Designing a minibinder against a RimJ/RimL family N-acetyltransferase

A glutamate stands out in the binding site: in the starting complex, the binder reaches for it with asparagine, arginine and lysine side chains. It belongs to the target, a RimJ/RimL family protein N-acetyltransferase from Chloroflexota. All structures and outcomes here are computed, and none is measured in the laboratory.

Target sequence: MFSHRIGEDTELRFHHERHADELFVLVDRNRAYLRKWFPWLDGTVTADDGRGLIKVLLESFGRGELPLLGIWHLGKLVGTVGFTRVNSSNTAAKIGCWISEDQQGKGLITRACTAMIAYGFNELDNNRIVIRTAVDNLPSRAVPECLGFTYEGTECQSEWHYDHFKDVAAYSMLADEWRNLEQS

Starting binder, 69 residues: MTEFQKQALKLEKEFKEVIKENGITDYDDLEDFVMFKGMVKQFYRSPKNQERKLKELKEELEEFKKKYQ

This is the structural model for those sequences.
């Protein structure tokens, strides 16, 4: 079963339905925080919604789609990371990540994203990986900026957020750029 | 299709036969088979590291089989 260590006390794991209640509790505890930046919170109302999501993710992976993983820190589920959209014809993928508000400031998001980026380039032969975040989400923008991504611009009103559109900052990394960074 | 891809498909079929022969209905075990199928599908995304990936699939299947020996 896939498990990837990203530090002494942190690893990425596939989601299992037996952890569905833990995933729901994590989302529900962080609902106000997550709702500020993610448009899907109102669809995750019950523990059964979390179980249904995990089942869909596993079945999608079984059909050959890319994984969405749990971030486990000190033996606890603290967030998610994964490919949120894949274009196999263009060998391109988008990465999304979030962690619990009380787990911020520990470098977990950066380490989790780095592991997924490396996986996408080194294991899956992706040519392009994209990180998209709201233009006003400065902490999230710091992640691709710290990792050396190219800012490609603002996608005006490209994301519906409950009752309004948000502008989205788009960042990219190309496979050759990543390999050069790893060799430096 | 590479030889590693052919072998991965054989392992997937073997996993399925273990489930069938043992009448397995346990949800966690069926979930492991879905994950195994996904891992086999990854062979079609890239030719990189196929020998290592095949070794990992073999190890997963052998660990699964130990539950039913």
């Amino acid at each position: 079963m896939f498990s990837h260590r990203i530090g002494e006390d942190t690893e990425l794991r596939f989601h299992h339905e037996r952890h569905a209640d833990e995933l729901f509790v994590l989302v529900d505890r962080n609902r106000a925080y997550l709702r500020k930046w993610f448009p899907w919170l109102d669809g995750t109302v019950t523990a059964d919604d979390g179980r249904g999501l995990i089942k869909v993710l596993l079945e999608s992976f079984g059909r050959g789609e890319l994984p969405l993983l749990g971030i486990w820190h000190l033996g606890k589920l603290v967030g998610t990371v994964g490919f949120t959209r894949v274009n196999s014809s263009n060998t391109a993928a988008k990465i999304g990540c979030w962690i619990s508000e009380d787990q911020q400031g520990k470098g977990l998001i950066t380490r989790a994203c780095t592991a997924m980026i490396a996986y996408g380039f080194n294991e899956l032969d992706n040519n392009r990986i994209v990180i998209r975040t709201a233009v006003d989400n400065l902490p999230s923008r710091a992640v691709p900026e710290c990792l050396g991504f190219t800012y490609e611009g603002t996608e005006c009103q490209s994301e519906w957020h409950y009752d309004h559109f948000k502008d989205v900052a788009a960042y990219s990394m190309l496979a050759d750029e990543w390999r050069n960074l790893e060799q430096s | 299709m590479t030889e590693f891809q052919k072998q991965a498909l054989k392992l997937e079929k073997e996993f399925k036969e273990v489930i069938k022969e043992n009448g397995i209905t346990d949800y966690d075990d069926l979930e492991d088979f879905v994950m195994f199928k996904g891992m086999v599908k990854q062979f079609y995304r890239s030719p990189k590291n196929q020998e290592r990936k095949l070794k990992e699939l073999k190890e997963e299947l052998e660990e699964f089989k130990k539950k039913y020996q």

The binder's second helix lies across the target's Phe14, His16, Leu58 and Phe61. The following loop and third helix meet that glutamate, Glu123, and nearby Asp125. Each candidate is made from the running best, and its mutations carry forward only if it takes that place.

Candidate 1. The binder's methionine 35, which rests on the target's Met1, Phe14, His16 and Leu58 from the second helix, is mutated to isoleucine. Predicted affinity rises sharply, making this the running best. Ile35 keeps all those partners except His16, which now hydrogen-bonds to binder Asp32 instead of Glu31. Both side chains are hydrophobic, so the gain probably reflects shape: branched isoleucine has less flexibility to lose on binding.

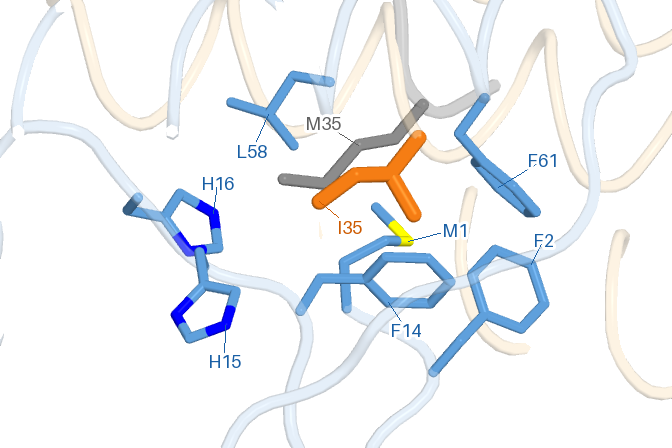
Methionine 35 (gray) to isoleucine (orange), with target residues in blue, including Met1, Phe14 and Leu58. These views use one predicted model apiece and draw its polar contacts as dashes; the text follows the consensus of the predictions, so the two can differ.

Candidate 2. A turn earlier, the mutation is glutamate 31 to aspartate. The glutamate touches target His16, Glu17 and Leu58 and hydrogen-bonds to the Glu17 backbone. The candidate ranks about the same and is not kept. Aspartate packs less against Glu17 but preserves the hydrogen bond and the pairing of like charges, which may be why little changes.

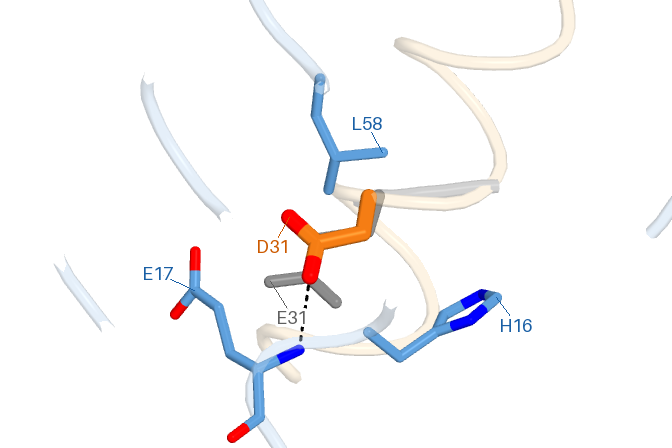
Glutamate 31 to aspartate, beside target His16, Glu17 and Leu58.

Candidate 3. On the binder's third helix, glutamate 60 changes to phenylalanine. Glu60 lies against target Met1 and Phe2, hydrogen-bonding to the latter's backbone. This mutation is predicted to be damaging. The ring reaches the same residues without the hydrogen bond, while binder Phe15, Asp32 and Phe36 lose contacts there. A bulky ring may disturb the packing around the target's N-terminus.

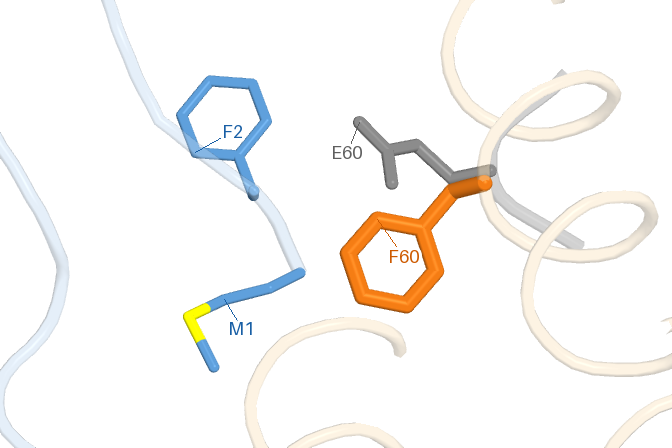
Glutamate 60 to phenylalanine, with target Met1 and Phe2.

Candidate 4. Isoleucine 35 to histidine replaces the side chain seated on target Met1, Phe14 and Leu58. The result ranks far worse. Histidine touches target Phe2 and Phe14 but leaves Leu58, and its flat, polar ring probably suits this greasy surface poorly.

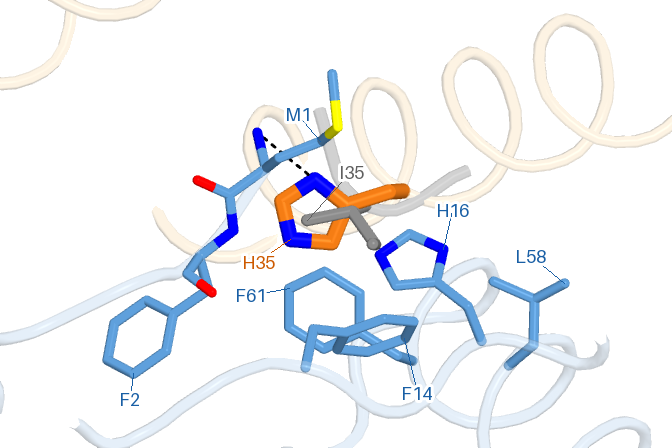
Isoleucine 35 to histidine, among target Phe2, Phe14 and Leu58.

Candidate 5. Lysine 53 to leucine alters a third-helix residue that forms a salt bridge with target Glu123 and hydrogen-bonds to its backbone. Predicted affinity falls. Leucine only grazes Glu123, and binder Arg45, Lys48 and Asn49 lose hydrogen bonds too. A nonpolar side chain may unsettle the wider polar network here.

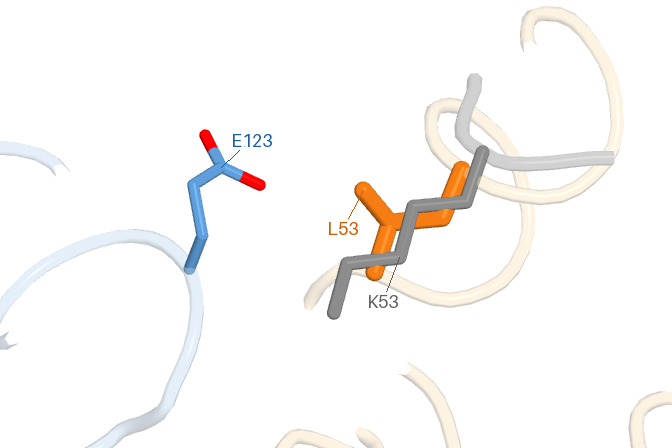
Lysine 53 to leucine, next to target Glu123.

Candidate 6. Tyrosine 27 to glutamine accompanies glutamate 31 to aspartate, both early in the second helix. Tyr27 has no stable partner, while Glu31 meets target His16, Glu17 and Leu58. The pair ranks better and becomes the running best. Gln27 now lies against Glu17, Asp31 keeps the backbone hydrogen bond, and binder Asp28 gains contact with His16. Since aspartate alone makes no clear difference, glutamine probably supplies the gain, by itself or in combination.

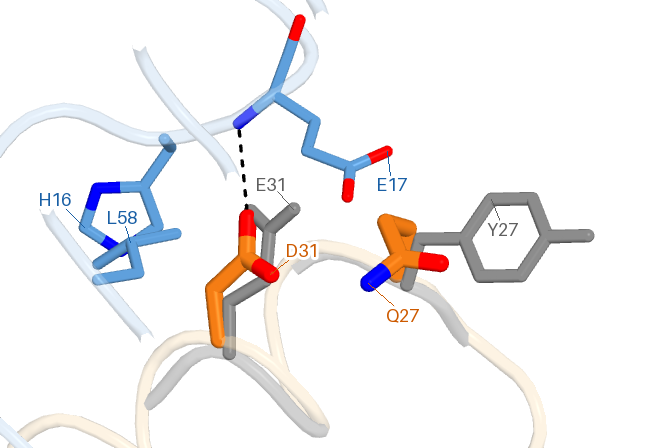
Tyrosine 27 to glutamine and glutamate 31 to aspartate, near target His16, Glu17 and Leu58.

Candidate 7. The mutations are isoleucine 35 to tyrosine, methionine 39 to isoleucine, asparagine 49 to phenylalanine and lysine 53 to glutamine. Between them, Ile35 and Met39 cover target Phe2, Phe14, Leu58 and Phe61, while Asn49 and Lys53 hydrogen-bond to Glu123. Predicted affinity falls steeply. Tyr35 reaches the aromatic residues but leaves Leu58, Ile39 loses Phe2, and Phe49 gives up the asparagine's hydrogen bonds, though Gln53 still bonds to Glu123. Either region could be responsible.

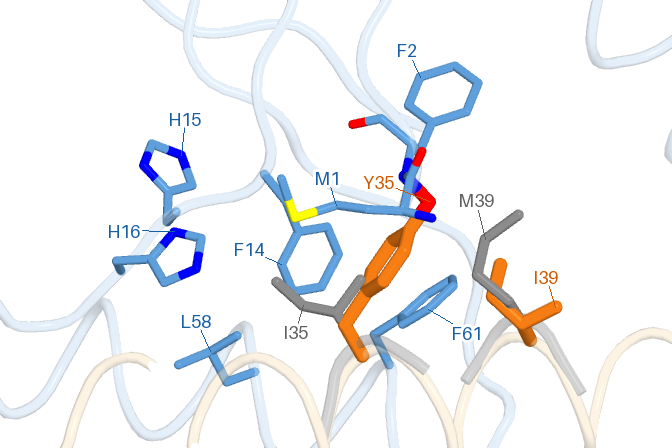
Isoleucine 35 to tyrosine and methionine 39 to isoleucine, with target Phe2, Phe14, Leu58 and Phe61.

Candidate 8. Isoleucine 35 to glutamine comes with glycine 38 to methionine, tyrosine 44 to glycine and lysine 53 to arginine. Ile35 occupies the hydrophobic patch, Gly38 skims target Phe61 and Gly62, Tyr44 has no lasting contact, and Lys53 pairs with target Glu123. The set is predicted to be severely damaging. Gln35 hydrogen-bonds to target His16 and Arg53 keeps the salt bridge, but the binder shifts, with Met38 against target Phe14, Phe61 and Pro67. Polarity at 35 and bulk at 38 are plausible causes.

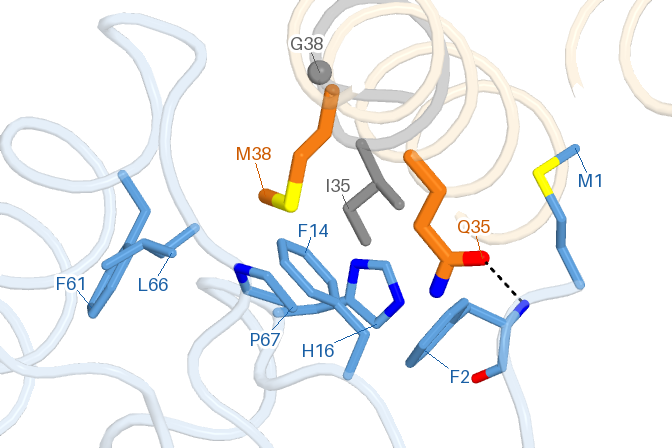
Isoleucine 35 to glutamine and glycine 38 to methionine, near target Phe14, His16, Phe61 and Pro67.

Candidate 9. Lysine 41 to arginine is paired with arginine 52 to leucine. The lysine rests on target Arg63 and Gly64, and the arginine forms a salt bridge with Glu123. The pair is predicted to be tolerated, without displacing the running best. Arg41 adds a hydrogen bond to the target's Gly62 backbone, while binder positions 52 and 53 both lose their salt bridges. Either the effects cancel or those bridges contribute little.

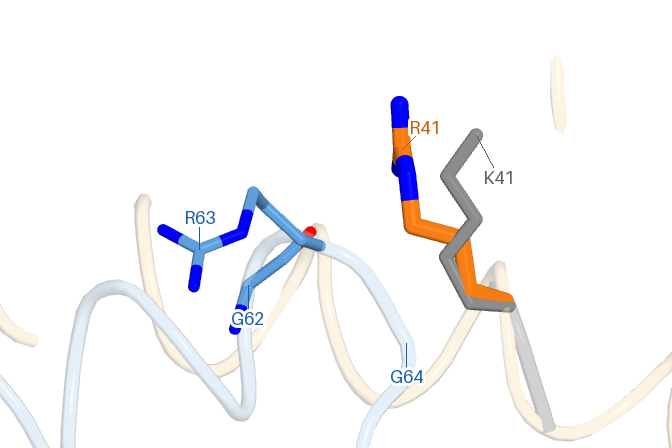
Lysine 41 to arginine, beside target Gly62, Arg63 and Gly64.

Candidate 10. This combines aspartate 28 to glycine, glycine 38 to proline, lysine 48 to histidine and asparagine 49 to serine. Asp28 and Lys48 form salt bridges with target Arg18 and Asp125 respectively, Gly38 brushes target Phe61, and Asn49 bonds to target Asn122 and Glu123. It ranks far worse. The binder cannot be placed reliably, so contacts offer no explanation, although proline within a helix is a reasonable suspect.

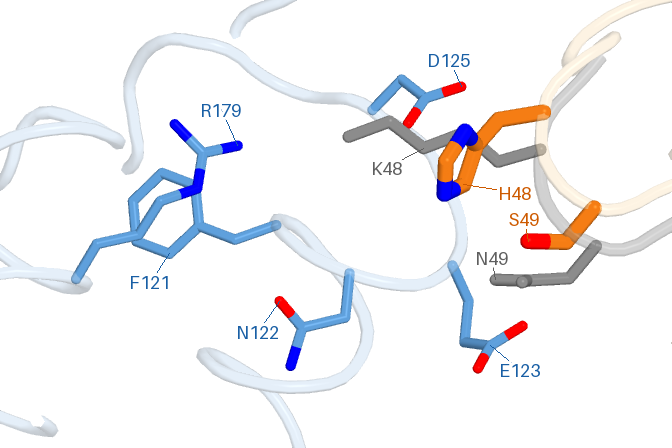
Lysine 48 to histidine and asparagine 49 to serine, with target Asn122, Glu123 and Asp125.

Candidate 11. The second helix receives valine 34 to serine, isoleucine 35 to asparagine, lysine 37 to asparagine and glycine 38 to isoleucine. Val34 and Ile35 share target Leu58, while Lys37 and Gly38 just reach target Gly62. A large fall in predicted affinity follows, and the binding arrangement is uncertain. Lost hydrophobic surface or crowding at 38 might account for it.

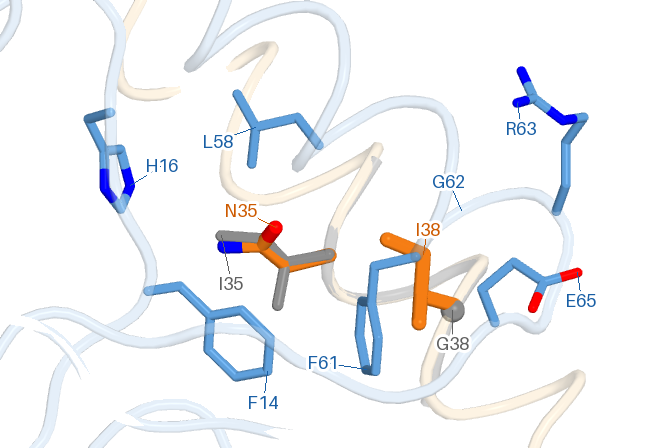
Isoleucine 35 to asparagine and glycine 38 to isoleucine, overlaid on the earlier pose near target Phe14, Leu58 and Phe61.

Candidate 12. Lysine 41 to tyrosine joins glutamine 42 to serine. Lys41 touches target Arg63 and Gly64; Gln42 contacts target Phe61 and Leu124 and hydrogen-bonds to the Gly64 and Glu65 backbone. This candidate ranks worse. Tyrosine keeps the lysine's partners, whereas serine scarcely reaches Leu124. Its shortness is a likely cause, though neither mutation is tested alone.

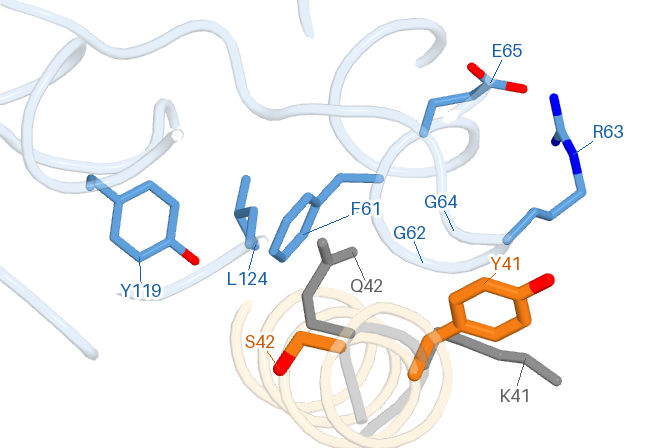
Lysine 41 to tyrosine and glutamine 42 to serine, with target Phe61, Arg63, Gly64 and Leu124.

Candidate 13. Aspartate 31 to valine and valine 34 to histidine alter residues that both touch target Leu58, with Asp31 also bonding to the target's Glu17 backbone. Together they are predicted to be highly damaging. Val31 keeps its packing but cannot make that bond, and His34 sets a polar ring against target Leu58 and Glu59. Either change could be costly.

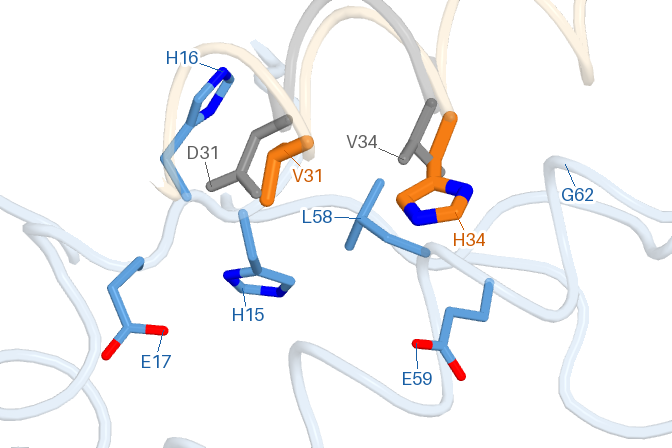
Aspartate 31 to valine and valine 34 to histidine, near target Glu17, Leu58 and Glu59.

Candidate 14. Here the mutations are aspartate 31 to glutamate, asparagine 49 to histidine, arginine 52 to asparagine and glutamate 60 to tyrosine. Asp31 bonds to target Glu17, Asn49 and Arg52 engage target Glu123, and Glu60 touches target Phe2. Predicted affinity falls. Glu31 keeps the backbone bond and Tyr60 adds contact with target Met1, but Glu123 loses its hydrogen bond from position 49 and its salt bridges. That thinner network, or another ring at 60, may explain the decline.

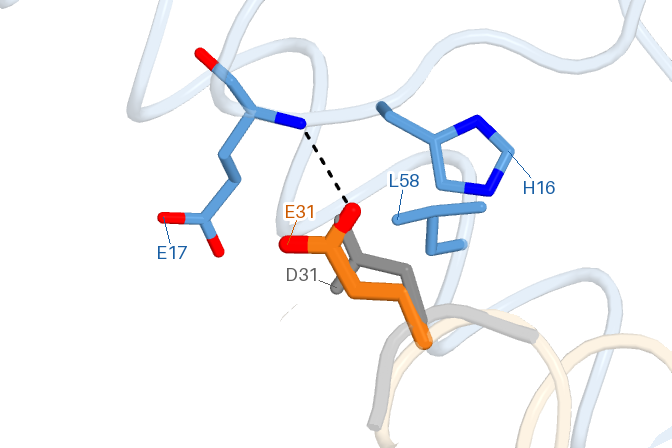
Aspartate 31 to glutamate, beside target His16, Glu17 and Leu58.

Candidate 15. Aspartate 32 to asparagine comes with valine 34 to leucine, methionine 39 to phenylalanine and lysine 53 to arginine. On the target, the aspartate bonds to His16, the valine touches Leu58, the methionine spans Phe2 and Phe61, and the lysine pairs with Glu123. The combination is predicted to be advantageous and becomes the running best. Asn32 keeps the hydrogen bond, Leu34 extends to target Glu59, and Phe39 adds target Phe14, while Arg53 hardly meets Glu123. Fuller hydrophobic packing plausibly outweighs the lost salt bridge, but no single mutation can be credited.

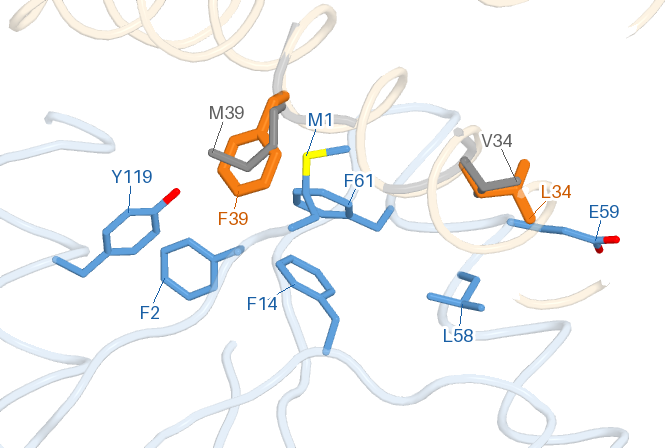
Valine 34 to leucine and methionine 39 to phenylalanine, among target Phe2, Phe14, Leu58, Glu59 and Phe61.

Candidate 15 is the best design overall and ranks far better than the start. It carries the new residues Gln27, Asp31, Asn32, Leu34, Ile35, Phe39 and Arg53.

Final sequence: MTEFQKQALKLEKEFKEVIKENGITDQDDLDNFLIFKGFVKQFYRSPKNQERRLKELKEELEEFKKKYQ

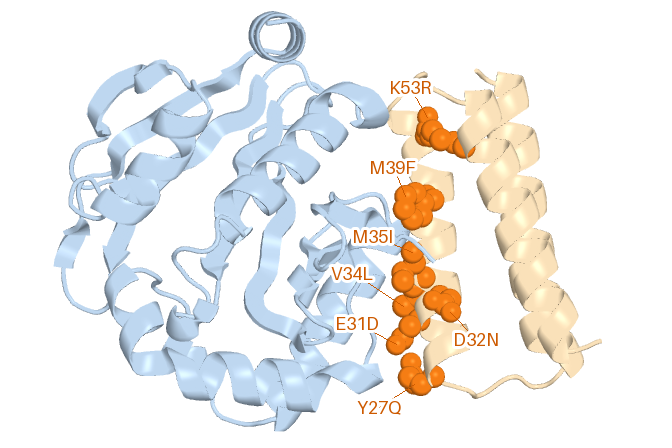
The final complex, with the target pale blue, the binder pale orange and side chains that differ from the start as orange spheres.

The predictions favor a helix that fits hydrophobic side chains onto the target's Phe14, Leu58 and Phe61. Isoleucine at binder position 35 has the clearest support, while Leu34 and Phe39 are supported only as part of a group. Beside this core, the favored binder offers Gln27 to target Glu17, an acid at 31 to that residue's backbone, and a hydrogen-bonding side chain at 32 to target His16. Toward the target's Glu123 and Asp125, it keeps the polar residues Gln42, Arg45, Lys48 and Asn49, with lysine or arginine at 53, although salt bridges to Glu123 do not appear essential.

The predictions disfavor histidine at binder position 35, leucine at 53 and phenylalanine at 60. Less certainly, because the mutations come in groups, they also argue against other polar residues at 34 or 35, valine at 31, a short side chain at 42 and replacing the small glycine at 38.